# Redesigning a minibinder against an SgcJ/EcaC family oxidoreductase

The target was an SgcJ/EcaC family oxidoreductase from Gammaproteobacteria.

Target sequence: MAHSTQVYDAIVAADQAFMAAFHQGNAAAVADLYSRDGQFLQPNGGFVKGRQAIRDTFQAIMDMGAKEIRLAALEVEDYGDTAAEIGTYVLEGDGGQVLDQGKFMVLWHRENGQWRLYRDMINSSMPAH

Starting binder sequence: MSYEEYFSDDPEARREIVEEIRFALRFAIKMLEHALRSDSEIFREVVAENVEWLLDLIQDFMFNAPDAFSDEDFELFRRARELLERLRR

Predicted complex (target, then binder):
């Protein structure tokens, strides 16, 4: 089993940083957590690459009323300077209204001692809008 | 999402989306390879579910605009489908 407690804890901490940046409404801070050439994939709307496009995407999500994102890691597999994470997400608006939820998979890269999202895909378990 | 709802008529935007699909195919293959080596059932299940949605979307693009994709792109797609099939056995 390719499970490392140290890497698992580091990825969960990075997820917590993601959630904190999102809670602050700071799309630029969310995008900074990705690699410079990171890619964020949404099955209903987008293949976006690069921090600017990712920033714009998260800004649009926040502008539509998203206030919180809750991330829960289910598994993290350590490959050295890369790691794979699968987990669940819940996107919430005012008052905790669920706007979207589903499962994600992320390929992480360790860059200068910091874990950054390199490839990130979500898959909604809710009907398309 | 259907090809028409997503795929741009702008030639430059269209070329950019095709390049993004190439990165997404390599990502899918990488994650499938990891899942095939994993003994975690939940890891395998989540990867399979997410990659299936991604490949279905990519298939729509390839079916509706085959001239935008290289022979190598179709090989990546076939490889990803093969790996997904193995994962689901």
């Amino acid at each position: 089993m390719a499970h490392s407690t140290q890497v698992y804890d580091a990825i969960v901490a990075a997820d917590q940083a993601f959630m904190a940046a999102f809670h602050q409404g700071n799309a630029a801070a969310v995008a900074d957590l990705y690699s410079r050439d990171g890619q964020f994939l949404q099955p209903n709307g987008g293949f976006v690459k690069g921090r600017q496009a990712i920033r714009d995407t998260f800004q649009a999500i926040m502008d539509m009323g998203a206030k919180e994102i809750r991330l829960a890691a289910l598994e993290v597999e350590d490959y050295g300077d890369t790691a794979a994470e699968i987990g669940t997400y819940v996107l919430e608006g005012d008052g905790g209204q669920v706007l979207d939820q589903g499962k994600f998979m992320v390929l992480w890269h360790r860059e200068n001692g910091q874990w950054r999202l390199y490839r990130d895909m979500i898959n909604s378990s809710m009907p398309a809008h | 999402m259907s090809y028409e709802e997503y795929f741009s008529d702008d030639p430059e935007a269209r070329r950019e989306i095709v390049e993004e699909i190439r990165f997404a195919l390599r990502f899918a293959i990488k994650m499938l390879e990891h899942a095939l080596r994993s003994d975690s059932e939940i890891f395998r299940e989540v990867v399979a579910e997410n990659v299936e949605w991604l490949l279905d979307l990519i298939q729509d693009f390839m079916f509706n605009a085959p001239d935008a994709f290289s022979d190598e792109d179709f090989e990546l797609f076939r490889r990803a489908r093969e790996l997904l099939e193995r994962l689901r056995r």

All structures and binding outcomes described here were computed, not measured.

Trial 1. Leu57Phe/Asp60Gly changed the binder's second helix, where Leu57 lay against target Phe47 and Asp60 had no lasting contact with the target. Predicted affinity rose, and the variant became the working design. Phe57 still met Phe47, while Gly60 remained free of the target. A larger, aromatic side chain may have suited the target's ring better, but neither swap was tested alone.

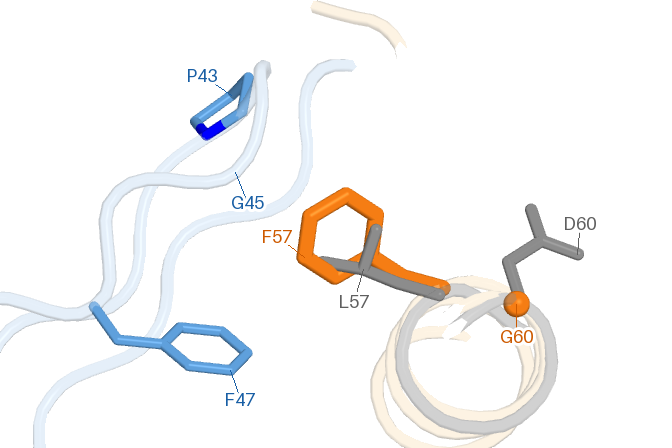
Leu57Phe/Asp60Gly is shown with target Pro43, Gly45 and Phe47, with old side chains in gray, new ones in orange and target residues in blue. The close-ups each come from a single predicted structure, whose polar contacts are dashed; some don't hold up in repeat predictions, and the text doesn't count them.

Trial 2. In Ala24Gly/Asn50Gly, the first-helix alanine had grazed target Gln39 and Leu41. The second-helix asparagine had rested against target Met105 and Met121 and hydrogen-bonded to Asn123 and the Lys103 backbone. Predicted affinity fell sharply. Both glycines made only glancing contacts, and those hydrogen bonds disappeared. Their loss probably mattered, as might glycine's tendency to loosen helices.

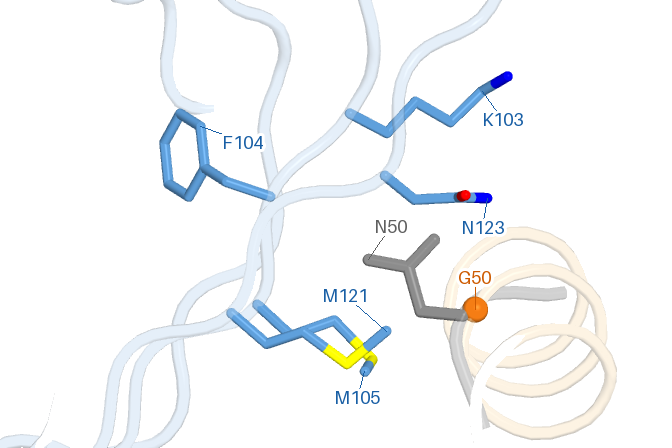
Asn50Gly is shown with target Lys103, Met105, Met121 and Asn123.

Trial 3. Ile21Val/Phe57Trp altered a residue on each helix, both touching target Phe47. The variant was predicted to bind much more weakly. Val21 no longer held contact with the target, and Trp57 lay against target Gly46 instead. Shortening one side chain and enlarging the other apparently spoiled the fit around Phe47.

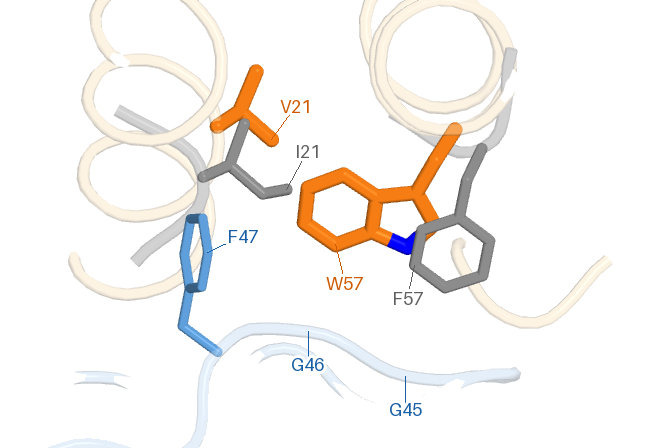
Ile21Val/Phe57Trp appears beside target Gly45, Gly46 and Phe47.

Trial 4. Ser40Asn/Phe43His replaced a loop serine that touched target Glu75 and a second-helix ring that covered target Glu75, Glu77, Ala84 and Ile86. A large fall in predicted affinity followed, and the binder could not be placed reliably. The smaller, more polar histidine may have been a poor partner for the nonpolar Ala84 and Ile86.

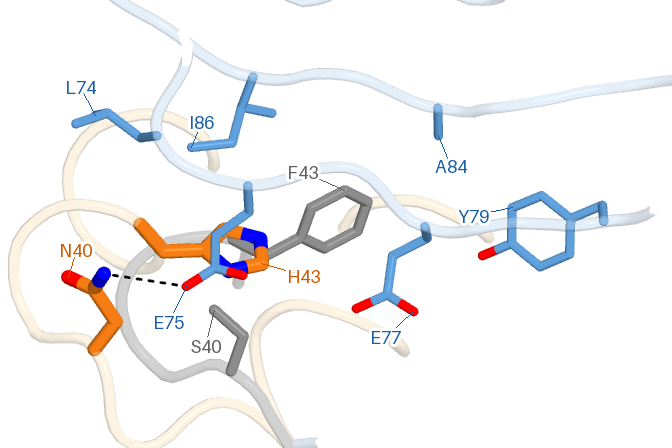
Ser40Asn/Phe43His is drawn with target Glu75, Glu77, Ala84 and Ile86.

Trial 5. Ile21Leu/Phe57Tyr returned to two binder residues contacting target Phe47. Predicted affinity fell steeply. Leu21 kept that contact, but Tyr57 found no stable partner, and neighboring binder Ile58 also lost Phe47. Tyrosine's added hydroxyl may have been hard to accommodate, although the altered branching at position 21 could also have contributed.

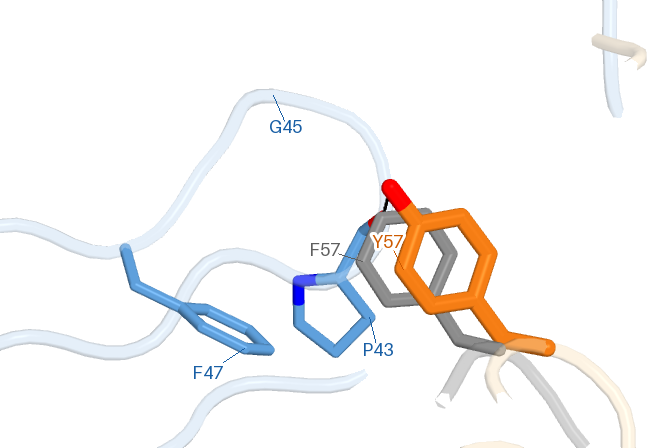
Phe57Tyr is shown near target Pro43, Gly45 and Phe47.

Trial 6. Ser38Val/Phe43Leu exchanged a loop serine, hydrogen-bonded to target Glu77, and the ring lying over target Ala84 and Ile86. This design was predicted to bind far more weakly, and its position on the target was uncertain. Valine has no hydroxyl to make the serine's bond, and leucine probably covered the target's strands less fully than phenylalanine.

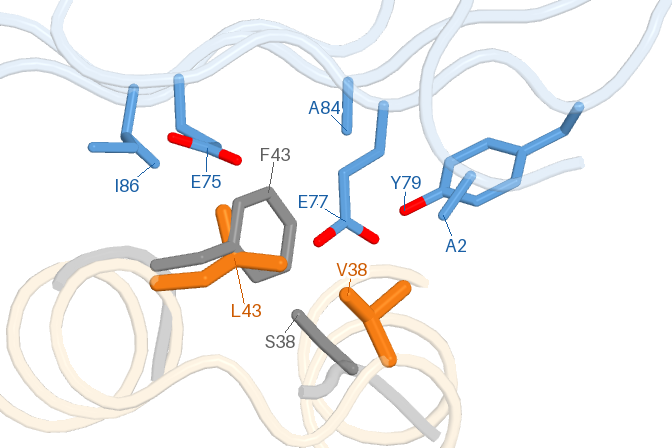
Ser38Val/Phe43Leu is overlaid on the working design's pose, with target Glu75, Glu77, Ala84 and Ile86.

Trial 7. Glu49Ser/Phe57Ile involved two second-helix residues, the first forming a salt bridge with target Lys103 and the second touching target Phe47. Predicted affinity fell by a wide margin, with no dependable model of the complex. Uncharged serine cannot form a salt bridge, and isoleucine, which branches close to the backbone, may have been a poor substitute for a flat ring.

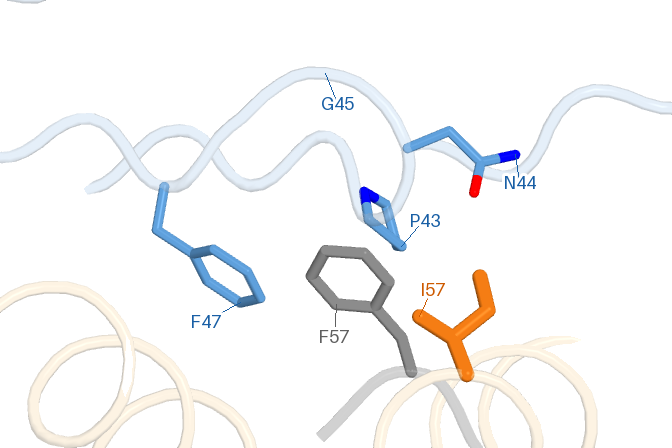
Phe57Ile appears with target Pro43, Asn44, Gly45 and Phe47.

Trial 8. In Glu20Ala/Leu54Val, first-helix Glu20 had touched target Phe47 and hydrogen-bonded through its backbone to target Gln39. Second-helix Leu54 had sat among target Leu41, Phe47 and Met121. The result was predicted to bind much more weakly. Ala20 kept Phe47 but lost the hydrogen bond, and Val54 no longer reached Leu41, suggesting that this hydrophobic patch needed leucine's length.

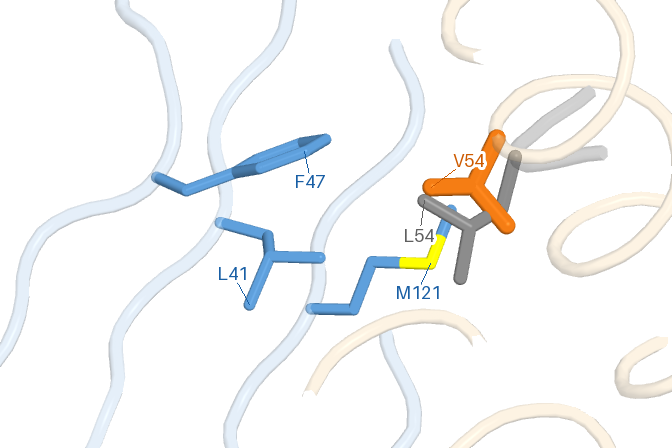
Leu54Val is drawn with target Leu41, Phe47 and Met121.

Trial 9. Glu20Asp/Phe43Leu changed the glutamate beside target Gln39 and Phe47, along with the ring spanning target Glu75, Glu77, Ala84 and Ile86. Predicted affinity fell greatly. The binder shifted, with Asp20 hydrogen-bonding to Gln39 and gaining a salt bridge to target Lys49, while Leu43 lost Glu77 and Ala84. The new charge pair apparently could not make up for the disturbed packing.

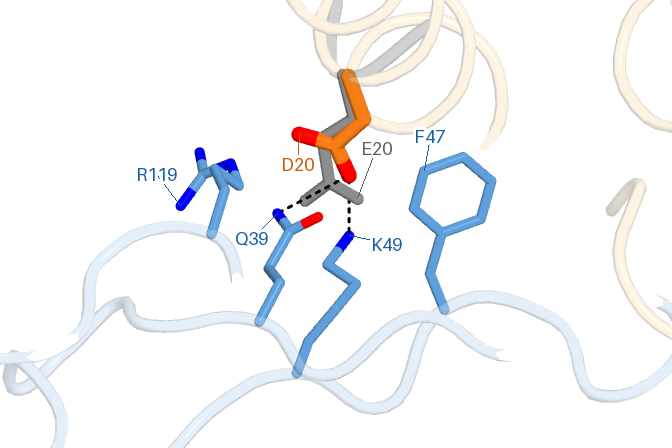
Glu20Asp is shown with target Gln39, Phe47, Lys49 and Arg119, with the working design overlaid on the variant's pose.

Trial 10. Met31Lys/Phe43Ala replaced two binder residues that shared target Ala84, with first-helix Met31 also reaching target Met105 and Leu107. There was a steep fall in predicted affinity, and no trustworthy arrangement of the complex emerged. Putting a charge against nonpolar residues while removing the nearby ring probably disrupted the hydrophobic center of the interface.

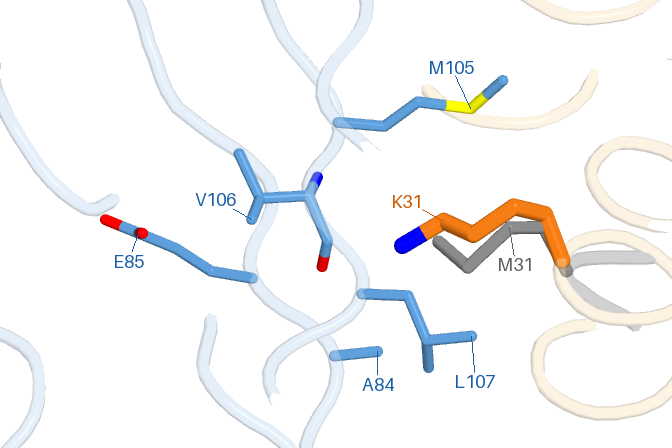
Met31Lys is overlaid on the working design's pose, with target Ala84, Met105 and Leu107.

Trial 11. Ile21Leu/Phe57Leu put leucine at two binder positions touching target Phe47. The variant was predicted to bind far more weakly than the working design. Leu21 still met Phe47, but Leu57 made no lasting contact, although it had done so in the starting binder. This was consistent with a preference for phenylalanine at 57, but Ile21Leu, shared with trial 5, could also have been responsible.

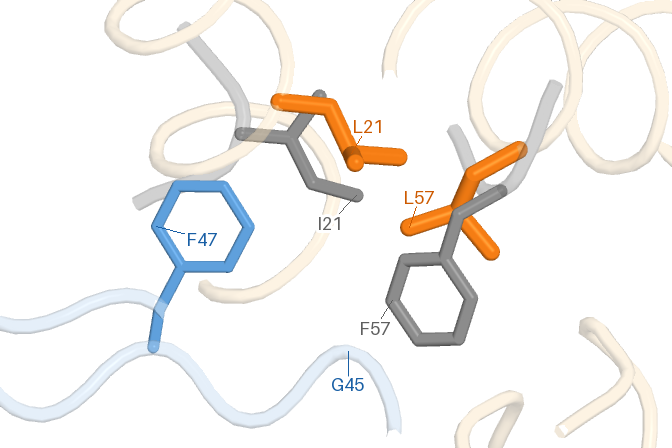
Ile21Leu/Phe57Leu appears beside target Gly45 and Phe47.

Trial 12. Ile42Tyr/Leu54Met altered the second helix, where Ile42 leaned on target Ile86 and Leu54 on target Leu41, Phe47 and Met121. Predicted affinity fell heavily. The binder's placement was too uncertain for contacts to explain why. Tyrosine's bulk or methionine's flexibility may have fitted less well than the compact, branched originals.

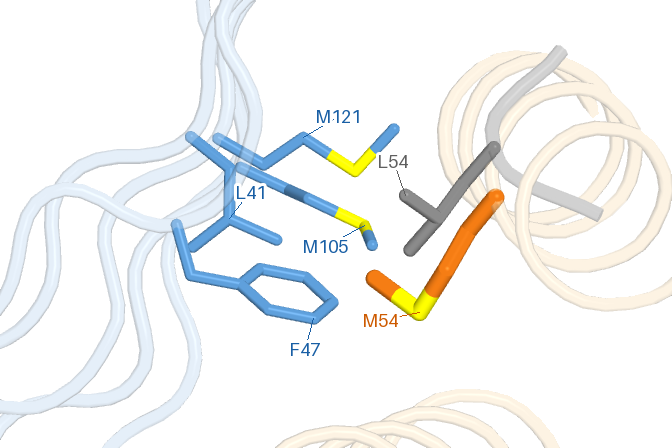
Leu54Met is shown among target Leu41, Phe47, Met105 and Met121.

Trial 13. Phe43Tyr/Phe57His exchanged the binder ring over target Ala84 and Ile86 and the one against target Phe47. This pair was predicted to bind much more weakly, and no reliable binding geometry was found. Both replacements were aromatic but carried polar groups, which are costly to bury without partners. Aromatic character alone seemed insufficient at one or both sites.

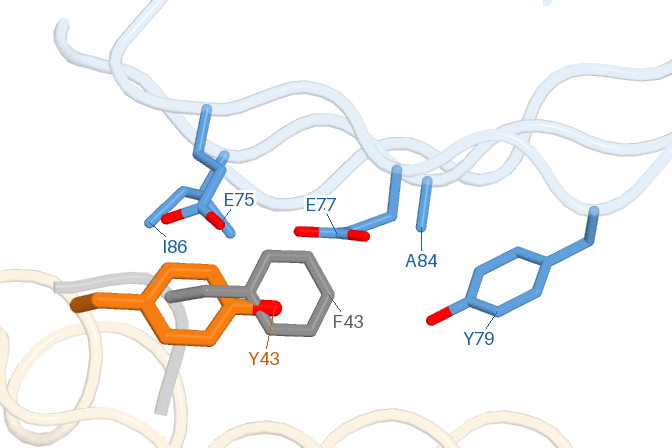
Phe43Tyr is drawn with target Glu75, Glu77, Ala84 and Ile86.

Trial 14. Val46Ile/Val47Leu enlarged adjacent second-helix residues. Val46 had nestled against target Ile86 and Lys103, whereas Val47 had only brushed target Ile86 and Met105. Predicted affinity fell sharply, leaving the binder's position unresolved. There may have been little room for extra carbon, either against the target or between the binder's helices.

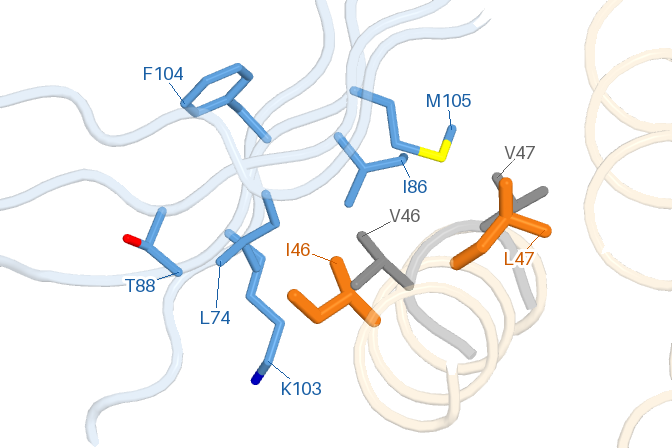
Val46Ile/Val47Leu appears with target Ile86, Lys103 and Met105.

Trial 15. In Phe23Leu/Trp53Glu, the first-helix phenylalanine had touched target Lys49, and the second-helix tryptophan target Pro43, Met121 and Asn123. The variant was predicted to bind more tightly and became the working design. Leu23 kept Lys49, and Glu53 kept Pro43 and Asn123 but not Met121. These contacts did not explain the gain, which could not be assigned to either swap, but neither large ring appeared necessary.

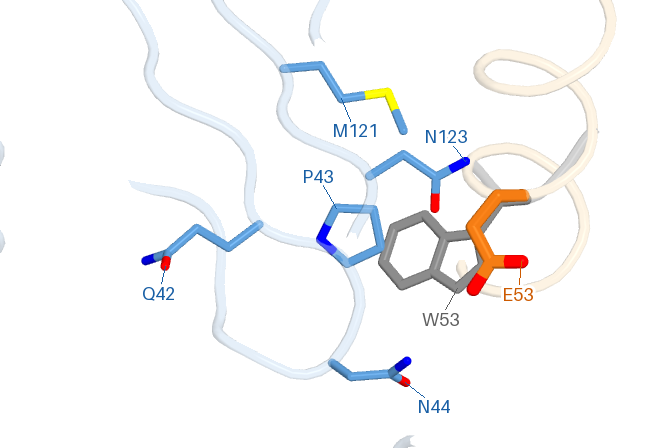
Trp53Glu is shown with target Pro43, Asn44, Met121 and Asn123.

Trial 16. Glu20Met/Phe43Leu revisited the glutamate next to target Gln39 and Phe47 and the ring over target Ala84 and Ile86. Predicted affinity fell far below that of the new working design, and the complex could not be modelled with confidence. Leu43 had now accompanied a large loss with three different partner swaps, which pointed to a need for phenylalanine without proving it.

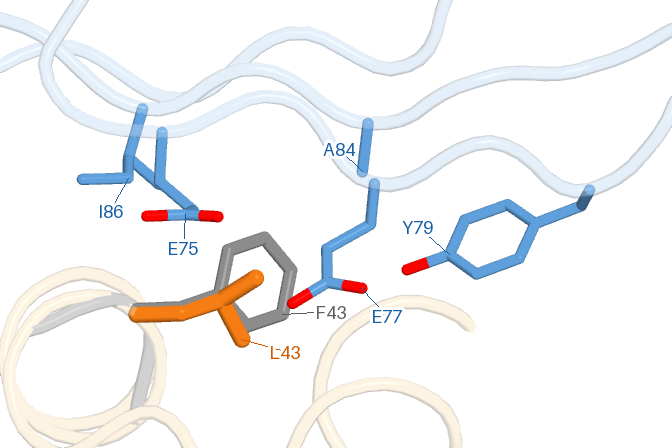
Phe43Leu is overlaid on the working design's pose, with target Glu75, Glu77, Ala84 and Ile86.

Trial 17. Met1Val/His34Leu changed the binder's first residue, which had no consistent target contact, and a first-helix histidine lying against target Tyr79. Predicted affinity was essentially unchanged, and the swaps were not kept. Val1 skimmed target Gly46 and Phe47, while Leu34 preserved the Tyr79 contact. That contact seemed not to depend on histidine's polar ring.

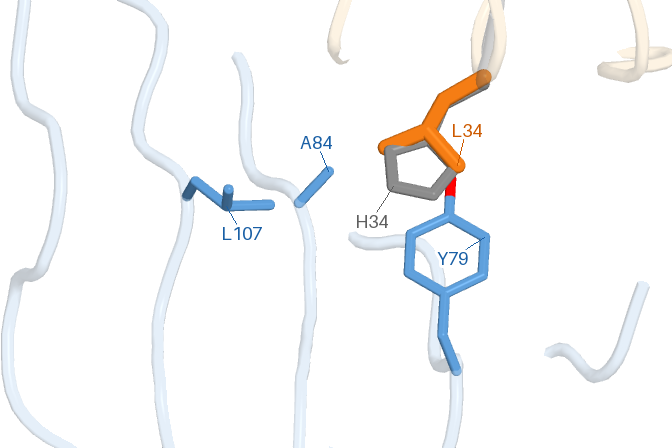
His34Leu is drawn beside target Tyr79, Ala84 and Leu107.

Trial 18. His34Trp/Asn50Glu replaced the same histidine beside target Tyr79 and the asparagine hydrogen-bonded to target Asn123 and the Lys103 backbone. The design was predicted to bind far more weakly. Trp34 extended its contacts to target Thr82, Ala84 and Leu107, while Glu50 kept the Asn123 bond but lost the Lys103 bond and its contact with target Met121. As in trial 2, losing asparagine's fit was a plausible cause, though tryptophan's bulk may also have interfered.

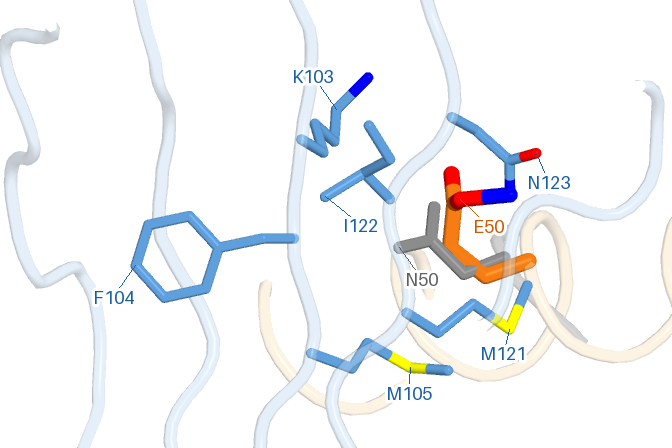
Asn50Glu appears with target Lys103, Met105, Met121 and Asn123.

Trial 19. Tyr6Ile/Glu49Asp exchanged a loop tyrosine, hydrogen-bonded to the backbone of target Phe47, and the glutamate paired with target Lys103. Predicted affinity held about level, so the working design stood. Ile6 had no persistent target contact, and the shorter Asp49 lost the salt bridge and only grazed target Asn123. Both polar interactions therefore seemed dispensable, perhaps because water could replace them.

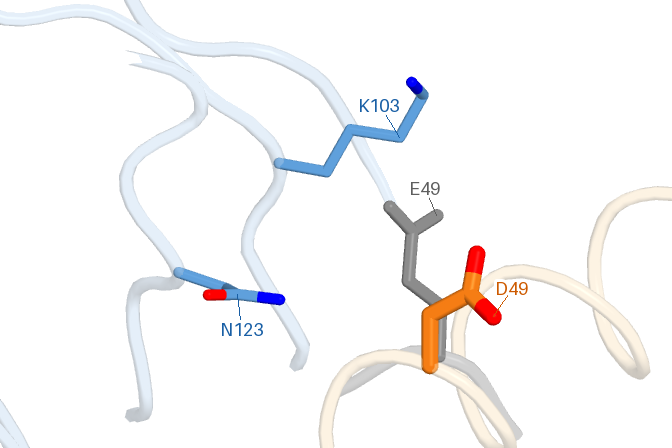
Glu49Asp is shown with target Lys103 and Asn123.

The best design overall came from trial 15. It carried Phe23Leu/Trp53Glu/Leu57Phe/Asp60Gly, had a confidently modelled interface, and was predicted to bind far more tightly than the starting binder.

Final binder sequence: MSYEEYFSDDPEARREIVEEIRLALRFAIKMLEHALRSDSEIFREVVAENVEELLDFIQGFMFNAPDAFSDEDFELFRRARELLERLRR

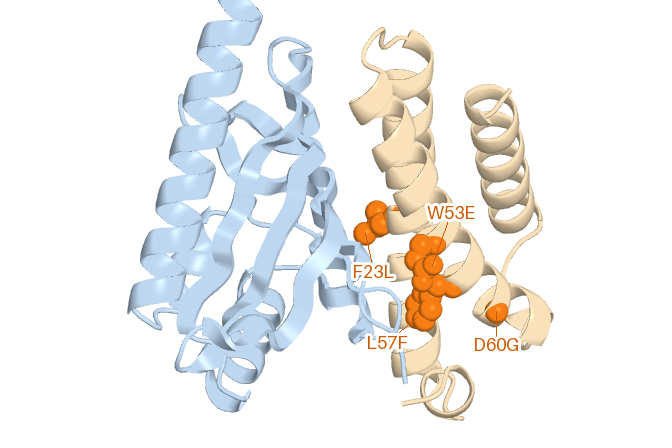
The final complex is shown with the target in pale blue, the binder in pale orange and the side chains that differ from the start as orange spheres.

Taken together, the predictions favored two helices presenting closely fitted hydrophobic side chains to the target's strands. Binder Phe27, which was never varied, and Met31 covered the area around target Met105, while binder Ile42, Phe43 and Val46 gathered around target Ile86. Binder Ile21, Ala24, Leu54, Phe57 and Ile58 surrounded target Phe47, with Phe57 also reaching target Pro43 and Asn44 in the final model.

Because swaps always came in pairs, preferences at single positions remained inferences. On the binder, the predictions favored phenylalanine at 43 and 57, isoleucine at 21, leucine at 54, glutamate at 20, and asparagine at 50 for its hydrogen bonds to target Asn123 and the Lys103 backbone. They accepted smaller side chains at 23 and 53 and tolerated change at 1, 6, 34 and 49. They argued against polar or smaller replacements for Phe43 and Phe57, a positive charge at 31, glycine at 24 and 50, and added bulk at 42, 46 and 47, or beyond phenylalanine at 57.